# Design review: a minibinder against an SsgA family sporulation/cell division regulator from Streptomyces nigra

Target sequence: MAEQPFRTQAQGSWPDRQSKLALRIQQVVGRSCLIPISVEFLFDPAAPITVSVTFRPNLAPPSTWHIARELLYRGLFESSGTGDVRVWPSSTSASGVVHLLLNRDEGSALFQMGGGSLRRWLEDTYEWVGSDEELATVDWDAVVEQLLNGA

Starting design: SPPMDLRRFLSAMTPPQKLRFLKQLIKALEKELEEEEGKGDDEKAEEVRKAIRDVEKMYDDVEEEKNA

The structures and the binding outcomes described here are all computed estimates, and none has been measured.

## Gln17→Asn + Leu25→Tyr + Val48→Asp

This mutant changes two positions on helix 2 of the binder and one on helix 3, and its predicted affinity is far lower. In the parent, Gln17 rests on target Glu70, Leu25 on target Trp140 and Leu147, and Val48 on target Leu148. None of the replacements has a reliably modelled position. Putting a charged Asp where Val48 meets a leucine is a plausible cost, but the three mutations cannot be separated. The starting design remains the parent.

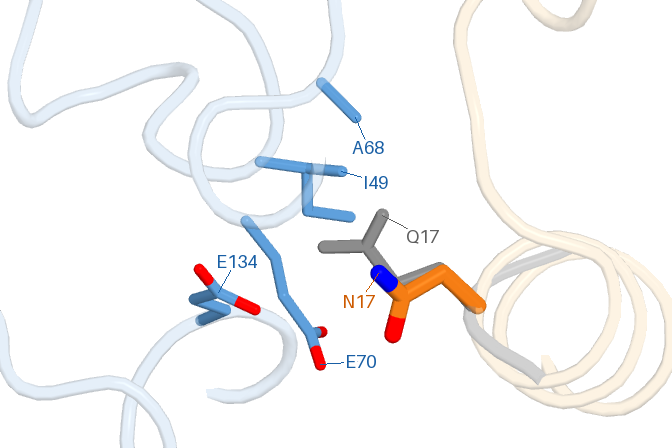
Binder Gln17→Asn laid onto the parent's pose, near target Ile49, Ala68, Glu70 and Glu134, with the old side chain gray, the new one orange and the target blue. Only one of the repeated predictions is pictured each time, with dashes for its possible hydrogen bonds; some don't hold up in repeat predictions, and the text doesn't count them.

## Leu25→Ala

Shortening this helix 2 side chain is predicted to be tolerated, with affinity about unchanged. Leu25 packs against target Trp140 and Leu147, while Ala25 only grazes them. Elsewhere, binder Leu6 now packs on target Gln146 and Leu147, and binder Phe21 on target Val143. These gains may offset the smaller side chain. The parent stays the same.

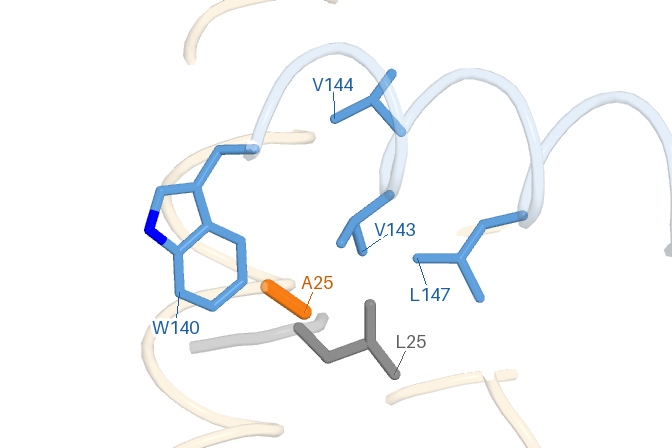
Binder Leu25→Ala beside target Trp140, Val143, Val144 and Leu147.

## Leu6→Tyr + Arg8→Glu + Ala12→Phe

With three mutations on helix 1, this mutant has about the same predicted affinity as the parent. Leu6 hardly meets target Leu147, whereas Tyr6 packs on target Val143 and Leu147 and its backbone hydrogen-bonds to Gln146. Position 8 has no steady target contact before or after. Ala12 shares a backbone–backbone hydrogen bond with target Ala68; Phe12 gives that up and packs on target Thr50 and His66. Gains and losses may roughly cancel. The starting design is still the parent.

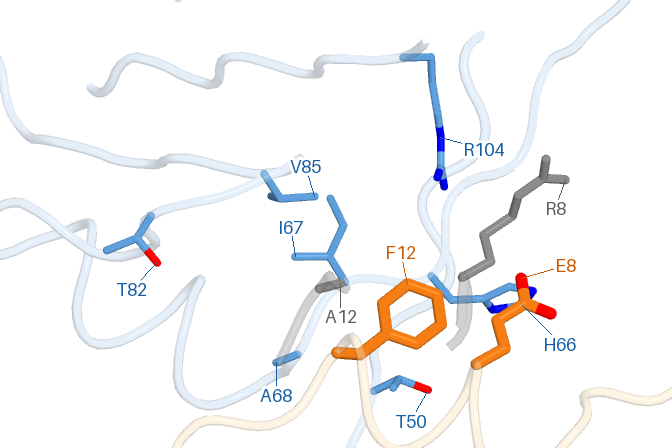
Binder Ala12→Phe and Arg8→Glu, with target Thr50, His66, Ile67, Ala68, Thr82, Val85 and Arg104.

## Leu6→Phe + Phe9→Leu + Pro16→Glu

Two mutations on helix 1 and one at the start of helix 2 give a higher predicted affinity, and this mutant becomes the new parent. Phe6 packs on target Val143, Gln146 and Leu147, and its backbone hydrogen-bonds to Gln146. Leu9 packs on target Ile49, where Phe9 had no steady contact. Glu16 forms a salt bridge with target Arg74, which the uncharged Pro16 could not do. More nonpolar contact and a matched charge plausibly help together, though no single mutation can claim the gain.

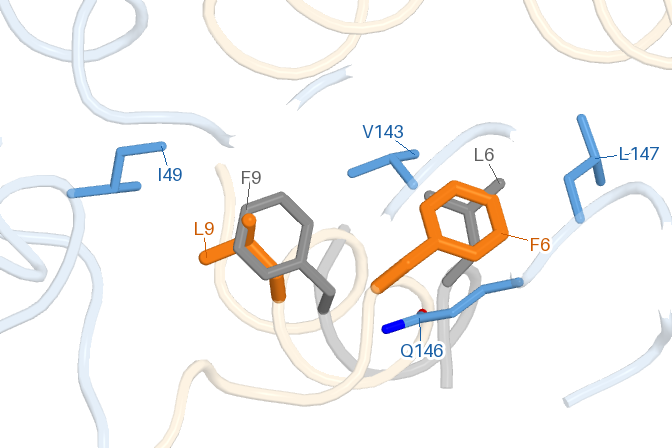
Binder Leu6→Phe and Phe9→Leu, with the old binder laid onto the new pose, near target Ile49, Val143, Gln146 and Leu147.

## Phe21→Leu + Ala28→Gly + Glu32→Asp

Trimming three helix 2 side chains is predicted to be severely damaging. In the parent, Phe21 and Ala28 both pack on target Trp140, and Glu32 lies against target Val144. The mutant's interface is not modelled with enough certainty to read its contacts. Smaller side chains probably offer Trp140 less surface, but the share of each mutation is unknown. The parent is retained.

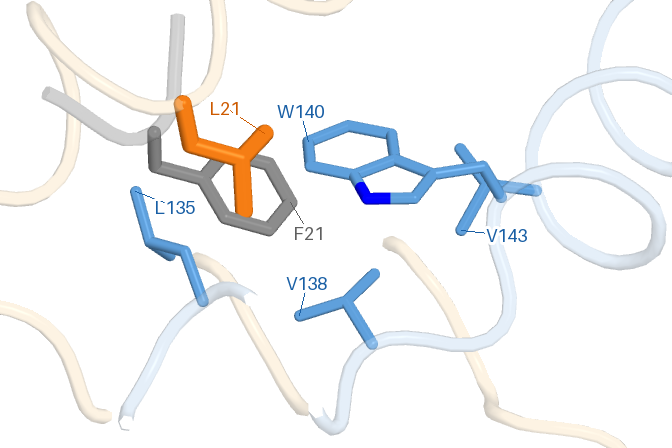
Binder Phe21→Leu near target Leu135, Val138, Trp140 and Val143.

## Asp5→Val

This single mutation, in the loop before helix 1, lowers predicted affinity. Asp5 makes only slight contact with target Gln146 and Ala151, and Val5 has no steady contact at all. Binder Thr14 also stops packing on target Leu71. Losing a charged, polar side chain may matter here, but such small contact changes do not fully explain the result. The parent does not change.

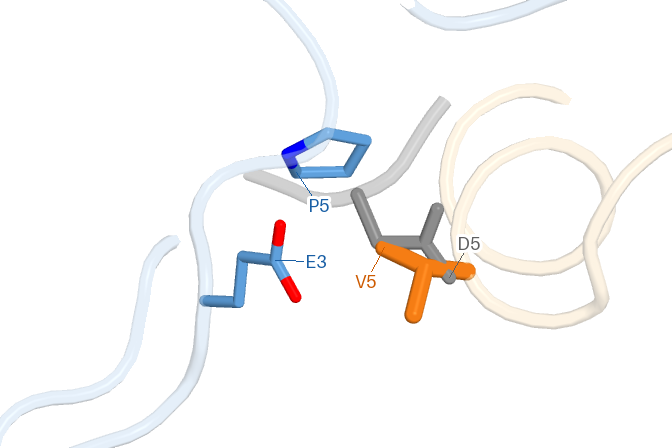
Binder Asp5→Val, with the old binder laid onto the new pose, near target Glu3 and Pro5.

## Arg8→Glu + Ala12→Leu + Phe21→Gln

Predicted affinity is far lower for this mutant, which alters two helix 1 positions and one on helix 2. Arg8 brushes target His66 in the parent, Ala12 keeps its backbone pairing with target Ala68, and Phe21 packs on target Trp140. No new contact can be assigned reliably. Replacing aromatic Phe21 with polar Gln is a likely contributor, though not an isolated one. The parent stands.

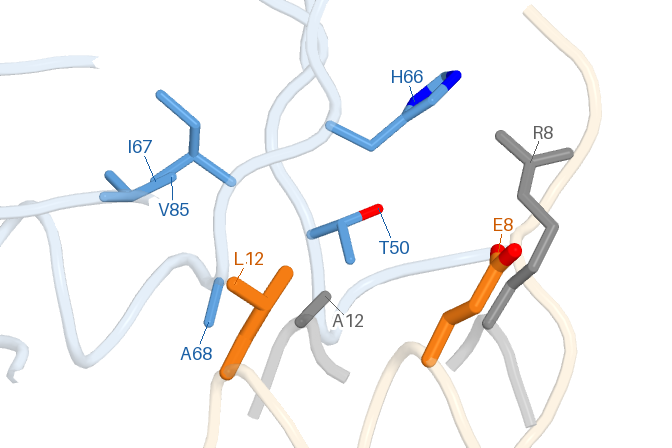
Binder Ala12→Leu and Arg8→Glu, with target Thr50, His66, Ile67, Ala68 and Val85.

## Phe6→Ser + Glu16→Arg + Leu29→Ser

Despite two nonpolar side chains becoming serine, this mutant is predicted to bind about as well as the parent. Ser6 keeps the backbone hydrogen bond to target Gln146 but loses Phe6's packing. Arg16 trades the salt bridge with target Arg74 for one with target Glu70. Ser29 only skims target Val144 and Leu147, which Leu29 packed against. Binder Ala51 and Val55 now pack on target Leu147, perhaps compensating in part. The parent carries on.

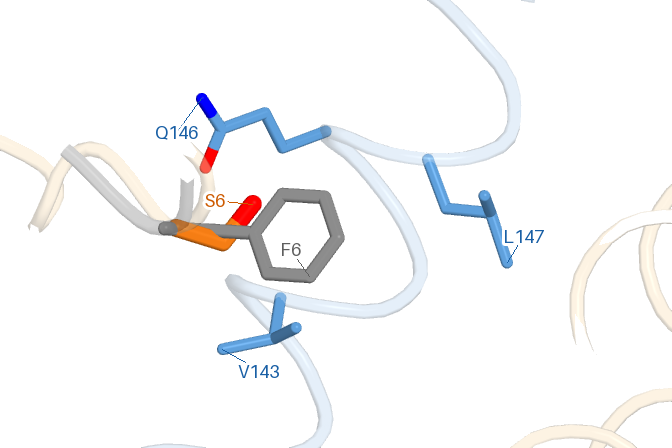
Binder Phe6→Ser near target Val143, Gln146 and Leu147.

## Ala12→Arg

This lone helix 1 mutation is predicted to be advantageous, and the mutant takes over as parent. Ala12's backbone hydrogen bond with target Ala68 disappears. In its place, Arg12 packs on target Trp65 and Val85, hydrogen-bonds through its side chain to the backbone of His66, and forms a salt bridge with Asp84. Binder Leu25 loses its packing on target Leu147. A long, positively charged side chain probably suits this spot because it can combine packing with charge pairing.

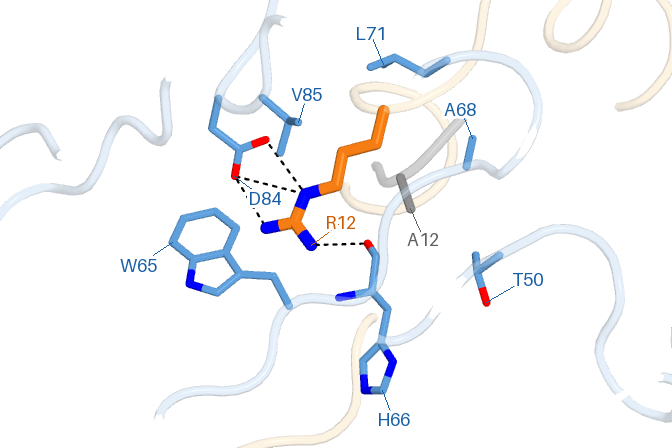
Binder Ala12→Arg among target Thr50, Trp65, His66, Ala68, Leu71, Asp84 and Val85.

## Phe6→Tyr + Leu9→Gln + Lys18→Pro

Two helix 1 mutations and one on helix 2 leave predicted affinity far lower. The parent's Phe6 packs on target Val143 and Leu147, with its backbone bonded to Gln146; Leu9 packs on target Ile49, and Lys18 lightly touches target Thr82. The mutant's contacts cannot be read with confidence. Proline fits poorly within a helix, so Lys18→Pro is a reasonable suspect, but the mutations were not tested apart. The Arg12 design remains the parent.

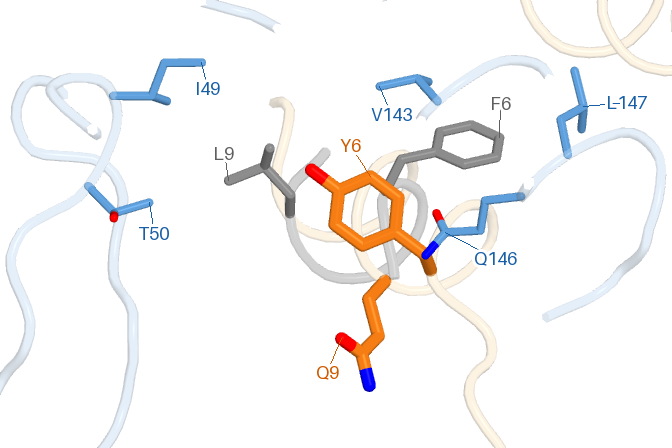
Binder Phe6→Tyr and Leu9→Gln laid onto the parent's pose, near target Ile49, Thr50, Val143, Gln146 and Leu147.

## Val55→Glu

On helix 3, this one mutation is predicted to be highly damaging. Val55 makes only light contact with target Leu147, and Glu55 has no reliably modelled position. A negative charge near a nonpolar leucine is unfavorable, which may be part of the reason, although so slight a parent contact does not account for so large a drop. The parent is kept.

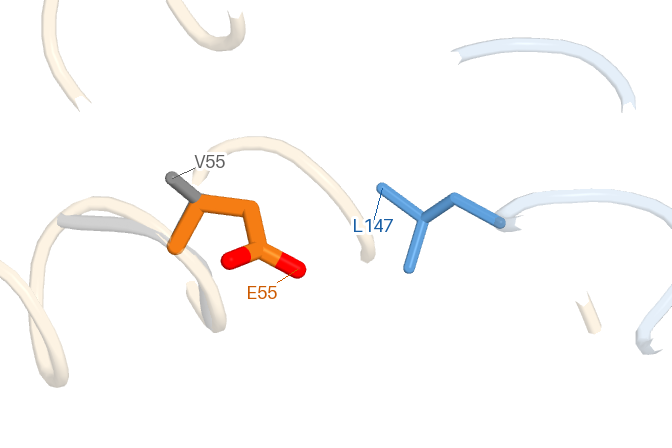
Binder Val55→Glu laid onto the parent's pose, near target Leu147.

## Glu36→Ala + Glu47→Asn + Lys57→Gln

One helix 2 and two helix 3 mutations, each removing a charge, raise predicted affinity, and this mutant becomes the parent. Positions 36 and 57 have no steady target contact before or after, and position 47 still only grazes target Leu148. The new contacts lie elsewhere: binder Ser1 packs on target Gln4, Met4 pairs backbone to backbone with target Pro5, and Arg8 forms a salt bridge with target Glu3. How the mutations lead to these gains is not evident from the contacts.

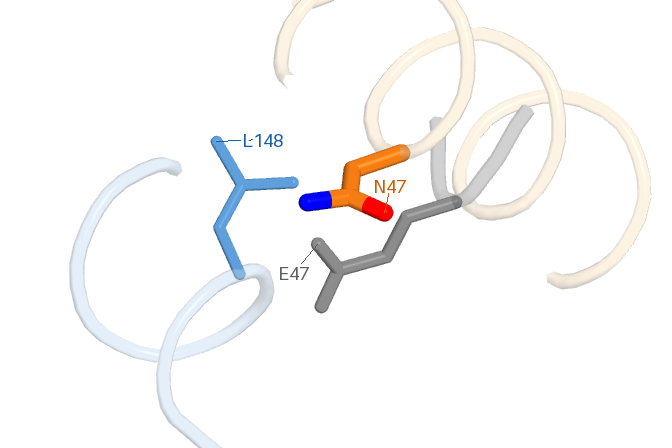
Binder Glu47→Asn near target Leu148.

## Arg12→Ala

Reversing this helix 1 position to alanine sharply lowers predicted affinity. In the present parent, Arg12 has salt bridges with target Glu3 and Asp84, packs on Trp65 and Val85, and hydrogen-bonds to the backbone of His66. Ala12 merely brushes target Thr50, His66 and Ala68. The Ser1, Met4 and Arg8 contacts with the target's first residues also vanish. Alanine has neither the charge nor the length to replace Arg12. The parent holds.

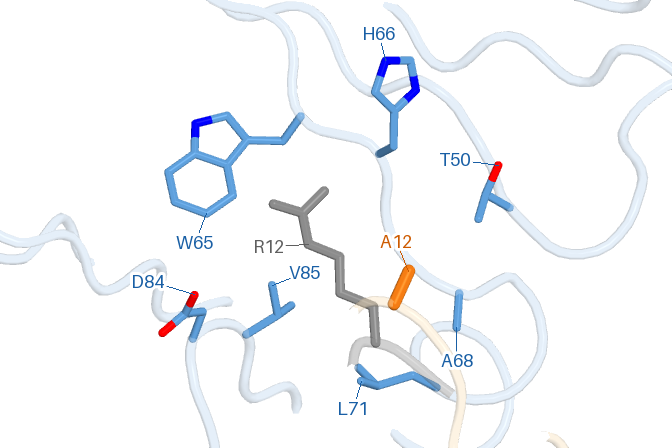
Binder Arg12→Ala among target Thr50, Trp65, His66, Ala68, Leu71, Asp84 and Val85.

## Arg12→Ala + Gln24→Glu + Leu25→Ala

Adding two helix 2 mutations to the alanine at position 12 again gives far lower predicted affinity. Ala12 packs on target Ile67 and recovers the backbone pairing with Ala68, but the arginine's contacts are gone. Glu24 still packs on target Trp140, as Gln24 did, while Ala25 barely reaches Trp140 and Leu147. Losing Arg12's charge is probably a major factor, since that mutation is damaging alone. The parent is unchanged.

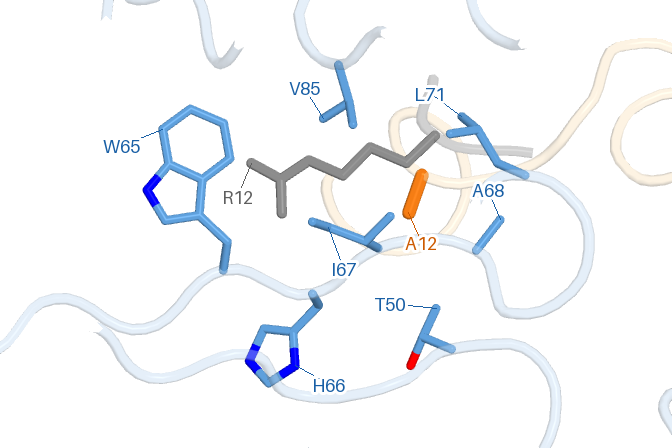
Binder Arg12→Ala near target Thr50, Trp65, His66, Ile67, Ala68, Leu71 and Val85.

## Phe21→Tyr

This single helix 2 mutation is predicted to lower affinity, though not drastically. Phe21 packs on target Phe6, Trp140 and Val143; Tyr21 keeps Trp140 and picks up Ile49 but loses the other two. Binder Ser1 and Met4 lose their contacts with target Gln4 and Pro5, and binder Phe6 no longer packs on target Gln146. Tyrosine's added polarity may suit these largely nonpolar surroundings less well. The parent stays in place.

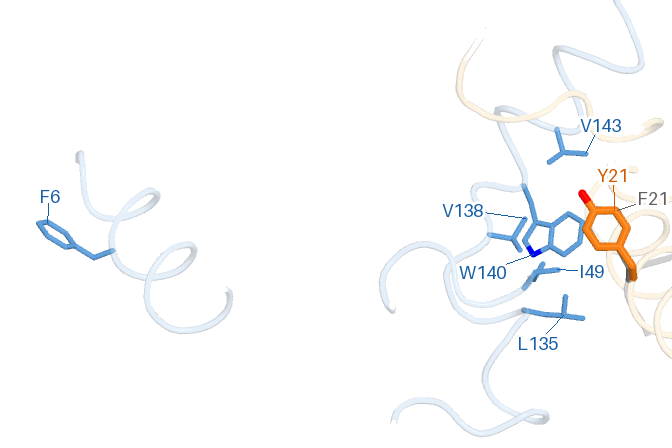
Binder Phe21→Tyr with target Phe6, Ile49, Leu135, Val138, Trp140 and Val143.

## Arg12→Ala + Phe21→Tyr + Glu43→Ala

Mutations on helices 1, 2 and 3 combine to give far lower predicted affinity. The whole modelled pose shifts. Ala12 has only the backbone hydrogen bond with target Ala68, Tyr21 packs on target Leu135 and Trp140, and position 43 has no steady contact in either version. Losing Arg12's charge again offers a likely partial reason. The parent is not replaced.

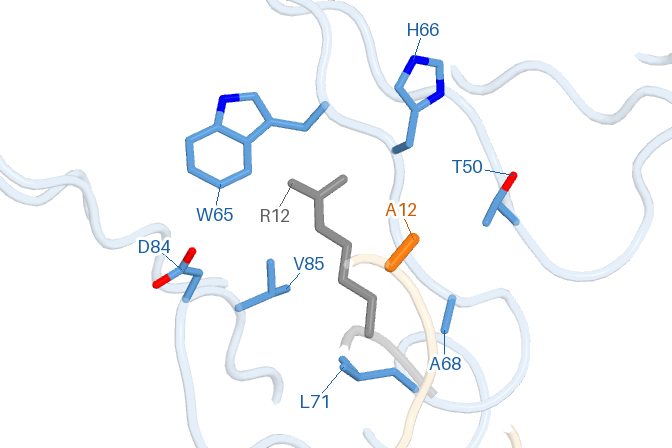
Binder Arg12→Ala near target Thr50, Trp65, His66, Ala68, Leu71, Asp84 and Val85.

## Leu25→Ala in the Arg12 parent

Here the helix 2 mutation is predicted to be severely damaging, although it was tolerated in the starting design. Leu25 now packs on target Trp140 and Val143, while Ala25 only skims Trp140 and Leu147. Binder Ser1, Met4 and Arg8 also lose their contacts with target Gln4, Pro5 and Glu3. The smaller side chain plausibly fills less space, but why this parent is so much more sensitive remains uncertain. The parent remains.

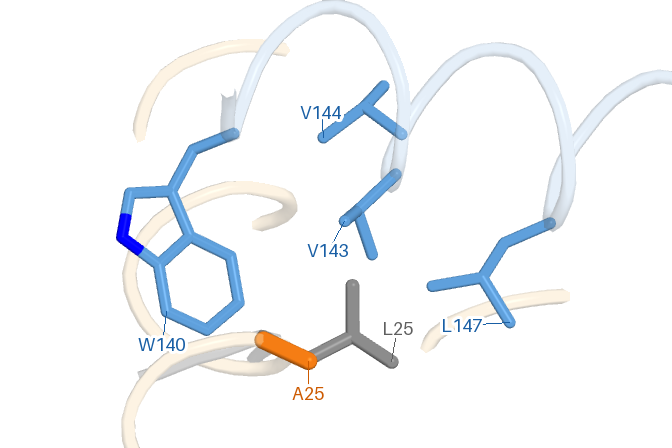
Binder Leu25→Ala beside target Trp140, Val143, Val144 and Leu147.

## Phe6→His + Glu32→Lys + Ala51→Lys

One mutation on each helix leaves predicted affinity far lower. His6 packs on target Val143 and hydrogen-bonds to Gln146, but loses Phe6's packing on target Phe6 and Leu147. Lys32 still rests on target Val144, and Lys51 packs on both Leu147 and Leu148. The Ser1, Met4 and Arg8 contacts are lost. Histidine's greater polarity may hurt at position 6, but the mutations cannot be ranked. The parent is again retained.

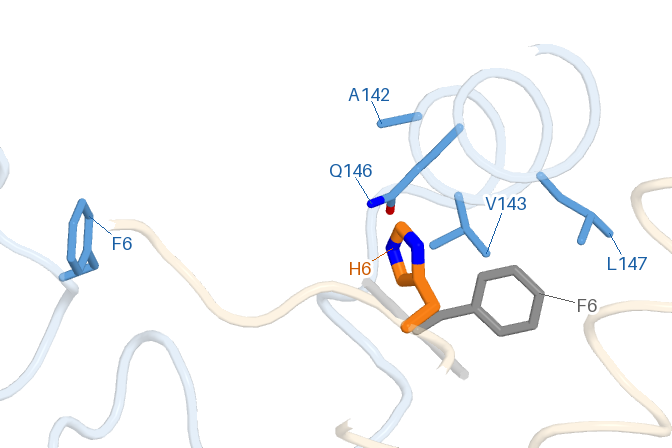
Binder Phe6→His with target Phe6, Ala142, Val143, Gln146 and Leu147.

## The best design

The best design overall is the parent carrying Leu6→Phe, Phe9→Leu, Pro16→Glu, Ala12→Arg, Glu36→Ala, Glu47→Asn and Lys57→Gln. Its predicted affinity is far higher than that of the starting design.

Final design: SPPMDFRRLLSRMTPEQKLRFLKQLIKALEKELEEAEGKGDDEKAENVRKAIRDVEQMYDDVEEEKNA

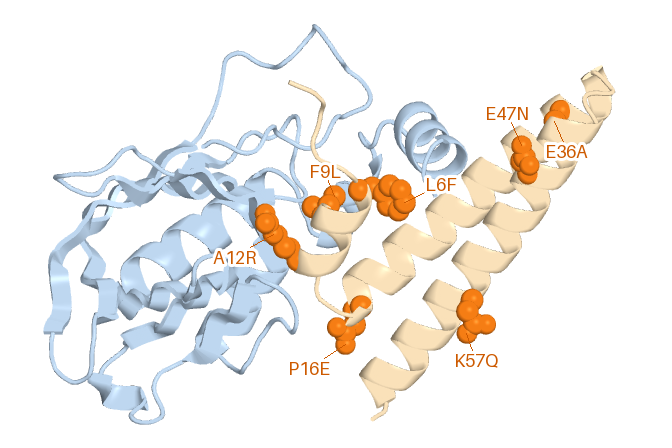
The whole final complex, with the target pale blue, the binder pale orange and the side chains that differ from the start as orange spheres.

## What this target wants from a binder

The predictions most clearly favor arginine at binder position 12, where it can meet target Asp84, Glu3, Trp65, Val85 and the backbone of His66. It helps when introduced alone and costs a great deal when removed alone.

Around target Trp140 and Val143, they favor nonpolar side chains. Phe21 is preferred to tyrosine, while leucine and glutamine there appear only in failed combinations. Leu25 matters greatly in the final design but not in the starting one, so its value depends on context.

Position 6 lies near target Val143, Gln146 and Leu147. Phenylalanine is part of an improved combination, yet serine is tolerated in another, so the preference is tentative. Leu9 near Ile49 and Glu16 near Arg74 come from that same improved group; arginine at 16 is also tolerated in combination, paired with Glu70.

The predictions advise against glutamate at position 55 and valine at position 5. Proline within helix 2 and aspartate at position 48 are best treated with caution, since each was seen only in a failed group. Removing charges at 36, 47 and 57 is favored as a set, for reasons the contacts leave open.